# Editing a nanobody against a TnsA N-terminal domain-containing protein

Target, a TnsA endonuclease N-terminal domain-containing protein from a Gammaproteobacteria bacterium: MASKFHQSFFHPNNPKKYVGKGSIKMRSSWETTFAMFCDNDPNVLEWASESIRIPYFNPLTRKKTTYVPDFLVRYKDARGKEVVELVEIKPYKQSVFEGRQNQKQKEVVAVNHAKWKAAQMFCKAKGIQFRVVTEKELYRK

Starting nanobody (VHH): QVQLVESGGGLVQAGGSLRLSCAASGFNVIYGILAWYRQAPGKEREWVAAILGNGGDTKYADSVKGRFTISRDNAKNTVYLQMNSLKPEDTAVYYCYVGFLLEYWGQGTQVTVSA

This is the structural model for those sequences.
Amino acid sequence: MASKFHQSFFHPNNPKKYVGKGSIKMRSSWETTFAMFCDNDPNVLEWASESIRIPYFNPLTRKKTTYVPDFLVRYKDARGKEVVELVEIKPYKQSVFEGRQNQKQKEVVAVNHAKWKAAQMFCKAKGIQFRVVTEKELYRK
Amino acid sequence: QVQLVESGGGLVQAGGSLRLSCAASGFNVIYGILAWYRQAPGKEREWVAAILGNGGDTKYADSVKGRFTISRDNAKNTVYLQMNSLKPEDTAVYYCYVGFLLEYWGQGTQVTVSA
């Protein structure tokens, strides 16, 4: 029985806005929805999927490896200012919500924190913004 | 330019029903995260419901589960919130939202539920 989200290829309606390379893979419905937003929204000027590689230390494997955030986006914010932002999408099913964390979930959280700390440092050095978009952030709007 | 216009609010007796509508222009509702929020007098705005615009998962705040349904109509480029079994504590201004990264908000529609 198939119960897993299938990876899909995204085909932009506005390919001039897309500045990444090669085919565009989507690994969740949240990522697909974000890509559709970027492609369709007039304030998004350029975007790329999986375009930046960031080295980090994985605390569980104790190895240096790379993290590839989901999107890089150049857009005009509500005040008309251009912003470049590196965006990580965390869908609801990968959150700690359900009131419990087992050992595997604690390990995922630890690895994610290491990745996001490395991404924050990378973005600060480049003068760009870093954002993790989660269901929790939606609740707090 | 993206615009969201809510309608369908009003005064209703407890136990009654209302359907809120949010008509979008400048954006295809299929291509966003669509949500409703509400703000009661003297309280912070709270999330009510969300749907992925591609017809994906829905999610509801615990206080409205089983009573409210979020949906969309692609042909009308409109998002709906069906509100059943309304309670006085549902009284608030209800706001339509489209986002992730860029956030678009409607002006709100008042819902008042009398005892």

The starting binder placed CDR3 against a largely hydrophobic target surface that included helical F34 and F37 and strand residues V73 and Y75, bordered by the polar loop residues D41 and N43. Its framework met target L138, Y139 and K141. Residues are numbered sequentially along each chain, not by an antibody scheme.

All structures and outcomes here are predictions from modelled interfaces, not measurements. The starting design served as the first lead.

## 1. L102→K

Binder L102, in CDR3, lay against target F37, N43 and Y75. With lysine there, the modelled interaction became far weaker, and no reliable pose emerged. A charged amine was probably a poor substitute for leucine between these aromatic rings.

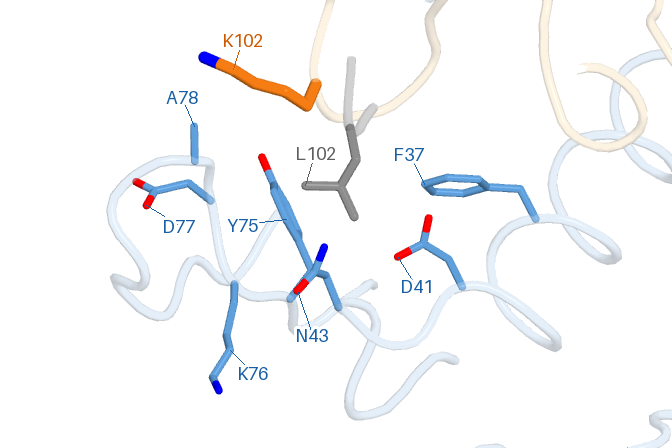
L102→K near target F37, N43 and Y75, with the old side chain gray, the new one orange and target residues blue. These views use one predicted model apiece and draw its polar contacts as dashes; the text counts only contacts that most of the models share.

## 2. G32→F and L101→E

Binder G32 in CDR1 only grazed target T33 and F37, while L101 in CDR3 contacted target F34, V73 and Y75. The mutant scored far below the current lead and could not be placed with confidence. Crowding by phenylalanine or burial of a carboxylate could each explain this.

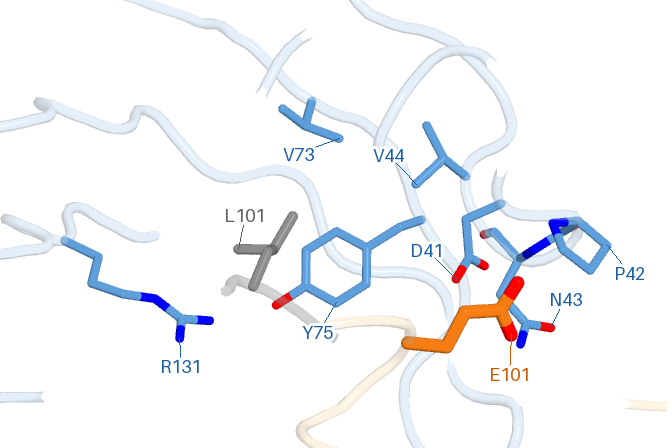
L101→E, laid onto the earlier design's pose, with target V73, Y75 and R131.

## 3. L101→F and L102→H

These neighbouring binder leucines together covered target F34, F37, N43, V73 and Y75. Replacing both with rings made the design underperform badly in silico. No dependable pose was available to interpret, and neither edit could be blamed individually.

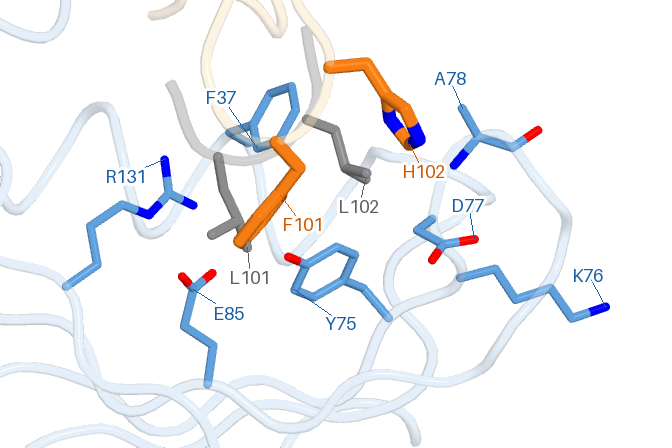
L101→F and L102→H with target F37, Y75, E85 and R131.

## 4. Y31→F and L102→K

Binder Y31 in CDR1 rested on target M36 and N40, and L102 on target F37, N43 and Y75. The modelled interaction was much weaker, with an uncertain pose. Since the lysine alone had done the same, the effect of removing the tyrosine hydroxyl remained unknown.

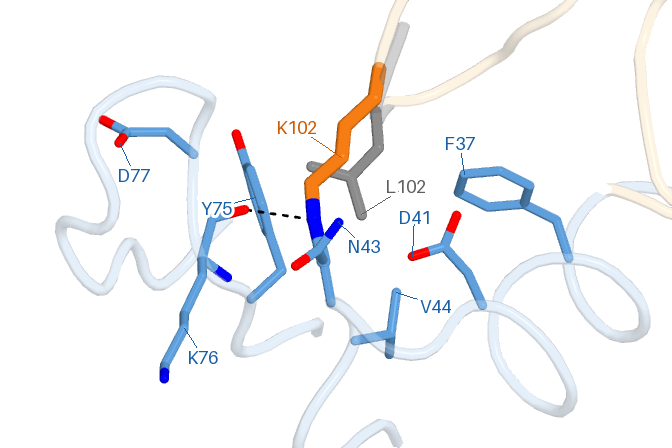
L102→K with target F37, D41, N43 and Y75.

## 5. F27→M and L52→I

Binder F27 in CDR1 touched target F37, and L52 in CDR2 touched target S29 and W30. This mutant outperformed the starting design in silico and became the current lead, carrying both edits forward.

M27 kept the contact with target F37, while I52 retained only target W30. Elsewhere, binder V2 reached target P42 and binder L101 gained target F37. The hydrophobic swaps may have let the binder settle more closely, though their separate contributions were unresolved.

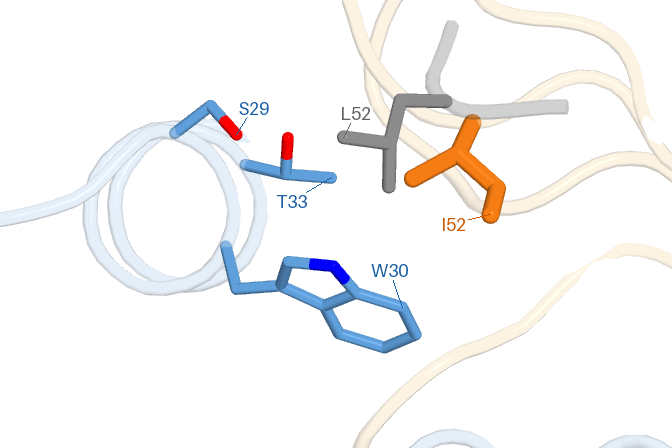
L52→I with target S29, W30 and T33.

## 6. L101→A

In the current lead, binder L101 was seated against target F34, F37, V73 and Y75. The alanine mutant scored below that lead. A101 still touched target F34 and F37 and formed a backbone hydrogen bond to target R131, while binder Y104 gained target F37. Target V73 and Y75 were now out of its reach, suggesting that a methyl group left this hydrophobic pocket underfilled.

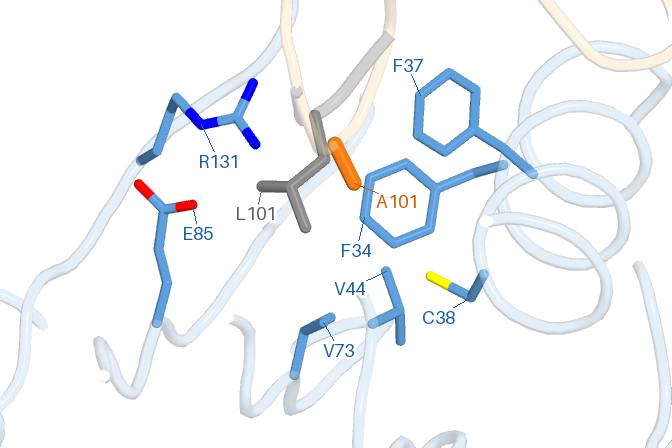
L101→A with target F34, F37, V73 and R131.

## 7. L102→F

Phenylalanine replaced the binder leucine lying on target F37, N43 and Y75. The modelled interaction weakened. F102 kept those partners and added target D41, but binder V2 lost target P42 and binder L101 lost target V73. The larger ring may have displaced its neighbours, which would make shape important here as well as hydrophobicity.

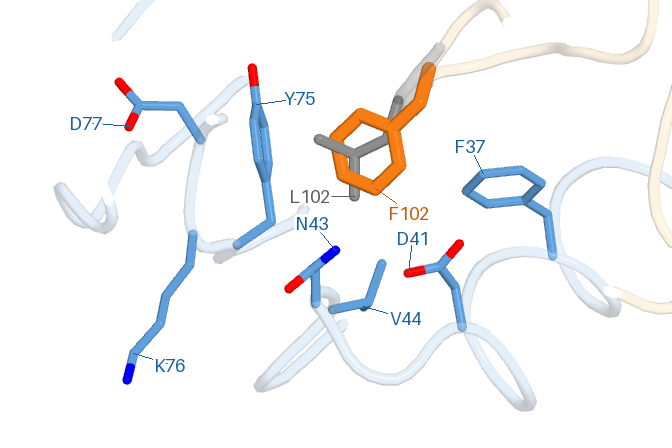
L102→F with target F37, D41, N43 and Y75.

## 8. L102→K

Lysine was introduced at binder position 102, this time alongside M27 and I52, where leucine still met target F37, N43 and Y75. The mutant scored far below the current lead and had no credible pose. The new background evidently did not make the charge any easier to accommodate.

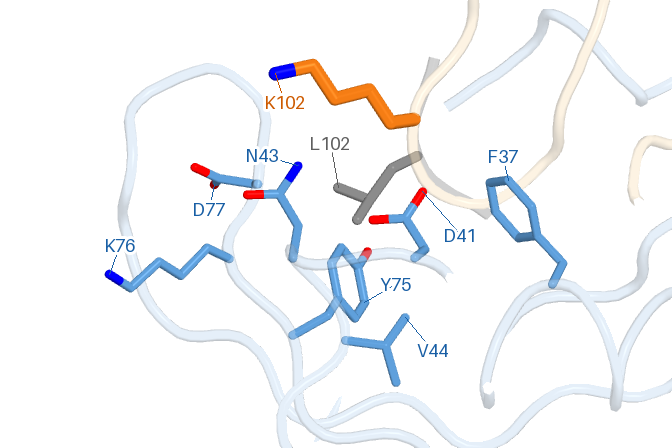
L102→K with target F37, N43, V44 and Y75.

## 9. F100→L and L101→F

In CDR3, binder F100 contacted target W30, T33, F34, F37 and V133, while L101 contacted target F34, F37, V73 and Y75. The modelled interaction grew stronger, and the mutant became the current lead with both edits.

L100 lay on target W30, V133, E137 and L138. F101 met target F34, V73, Y75, V87 and R131, also hydrogen-bonding to R131 through its backbone, and binder Y97 gained contact with target L138. Shrinking one side chain may have let the adjacent ring fill the pocket, although neither edit was tested alone. The poor result of mutant 3 therefore did not reflect a general intolerance of F101.

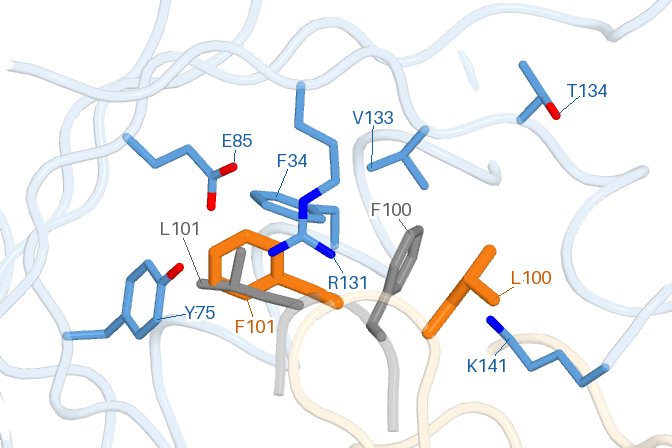
F100→L and L101→F with target F34, Y75, R131 and V133.

## 10. A35→F and L102→Y

Binder A35, at the end of CDR1, made marginal contact with target L138, and L102 remained on target F37, N43 and Y75. The pair underperformed the current lead by a wide margin in silico, leaving the pose unresolved. Both edits added bulk, and either could have caused crowding.

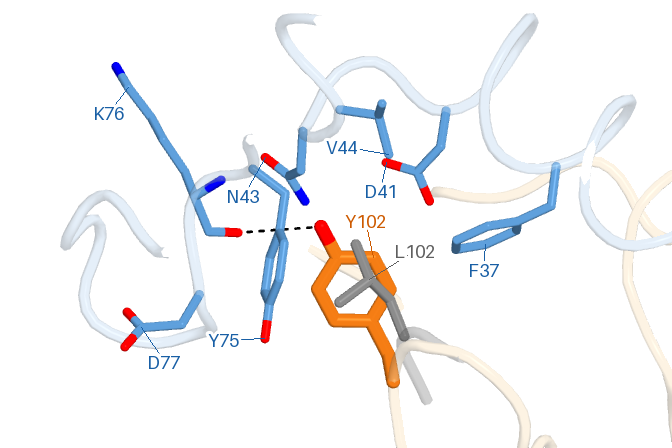
L102→Y with target F37, D41, N43 and Y75.

## 11. L100→P

Binder L100 was nestled against target W30, V133, E137 and L138. With proline, the modelled interaction became weaker. P100 only brushed target R131, V133, T134 and E137. Binder F101 gained target F37, but binder I33 lost target T33. Proline's short reach and constrained backbone probably both hindered packing.

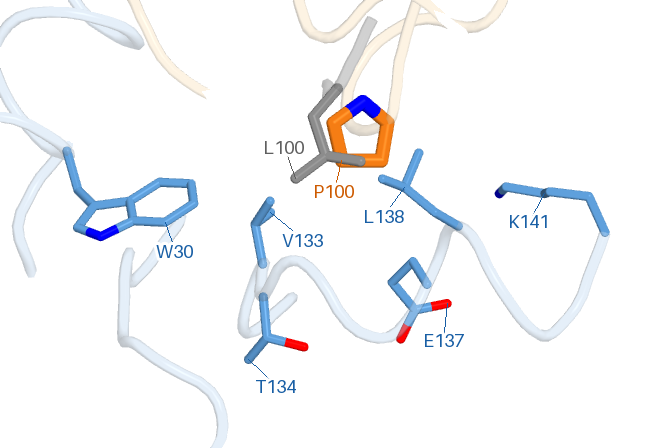
L100→P with target W30, V133, E137 and L138.

## 12. L102→G

This edit removed the binder side chain touching target F37, N43 and Y75. The mutant scored far below the current lead, and its placement was unreliable. Lost hydrophobic contact and a more flexible CDR3 were plausible causes. Together with the lysine and phenylalanine results, this suggested a need for a medium-sized nonpolar residue.

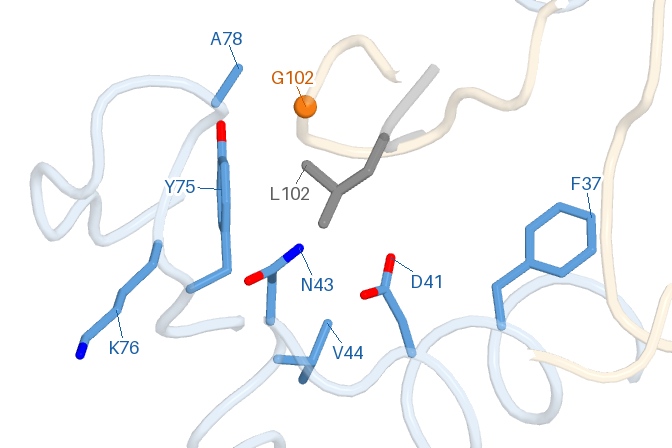
L102→G with target F37, N43 and Y75.

## 13. N54→M and Y104→K

Binder N54 in CDR2 touched target M36, while Y104 in CDR3 lay against target D41 and hydrogen-bonded to target D41 and N43. The modelled interaction weakened sharply, and no trustworthy pose was found. Lysine may have failed to replace tyrosine's packing and hydrogen bonds despite the nearby acid, but the methionine could also have contributed.

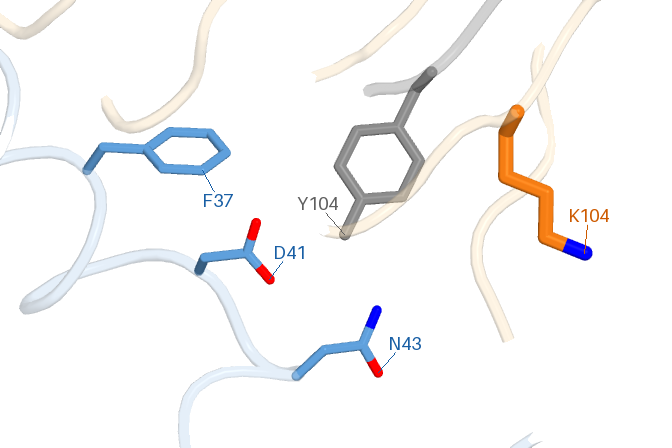
Y104→K with target F37, D41 and N43.

## 14. A50→R

Binder A50 in CDR2 lightly touched target L138. The arginine mutant greatly underperformed the current lead in silico and gave no well-defined pose. A long, charged side chain probably lacked both room and a polar partner beside this hydrophobic residue.

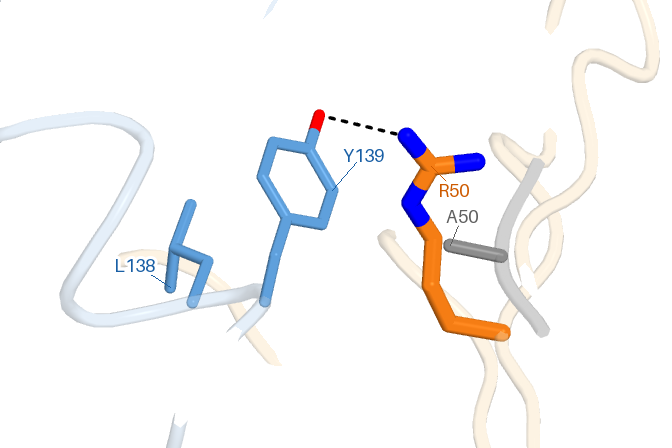
A50→R with target L138 and Y139.

## 15. G99→R

Binder G99 in CDR3 made only glancing contact with target F37. With arginine, the modelled interaction became far stronger, and the mutant took over as the current lead.

R99 lay along target F37 and hydrogen-bonded to the backbone of target E137. The pose shifted: binder I33 and F101 gained target F37, and binder L100 moved onto target D41. Binder I33 lost target T33, and binder Y37 lost its packing and hydrogen bond with target L138. Arginine's ability to cover an aromatic ring while donating a hydrogen bond may have outweighed the like charge of nearby target R131. Because the whole pose moved, local contacts may explain only part of the gain.

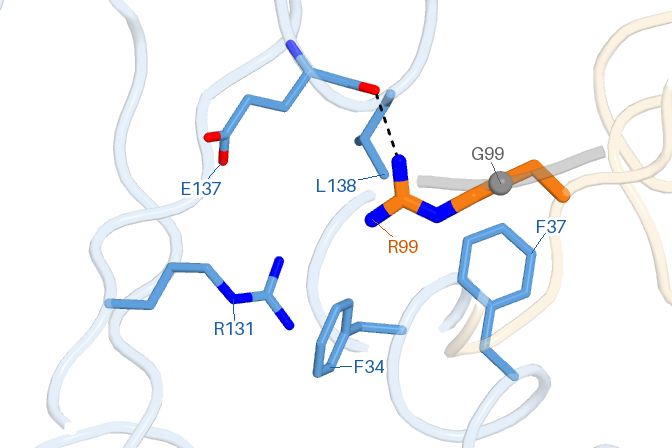
G99→R with target F34, F37, R131 and E137.

## The final design

Mutant 15 was the best overall. It carried F27→M, L52→I, G99→R, F100→L and L101→F, scored far above the starting design and had a confidently predicted interface.

Final sequence: QVQLVESGGGLVQAGGSLRLSCAASGMNVIYGILAWYRQAPGKEREWVAAIIGNGGDTKYADSVKGRFTISRDNAKNTVYLQMNSLKPEDTAVYYCYVRLFLEYWGQGTQVTVSA

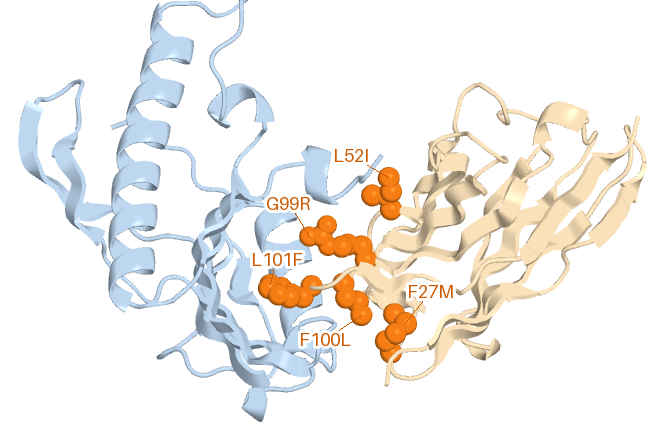
The final complex, with the target pale blue, the binder pale orange and side chains that differ from the start as orange spheres.

## What the predictions favor

The predictions favored an interface carried by CDR3. Binder position 101 suited a large hydrophobic side chain: in the final pose, F101 contacted target F34, F37, C38, D41, V44, V73 and Y75. Leucine was preferred at 102, against target N43 and Y75, and both residues hydrogen-bonded to target D41 through their backbones. Arginine at 99, linking target F37 to the E137 backbone, was the only single edit that strengthened the modelled interaction. Leucine at 100 was favored together with F101.

Around this core, binder Y104 hydrogen-bonded to target D41 and N43, and binder Y31 to target N13. Binder I33 and I52 covered target Y139, while framework Y37 met target R140 and K141. These supporting positions were not tested individually.

The predictions disfavored lysine, glycine or phenylalanine at binder position 102, alanine at 101, proline at 100 and arginine at 50. Bulky residues at 32 or 35, glutamate at 101 and lysine at 104 appeared only in poorly scoring pairs, so they remain suspect. Overall, the models favored closely fitted hydrophobic side chains, with added charge only where it could both pack and find a polar partner.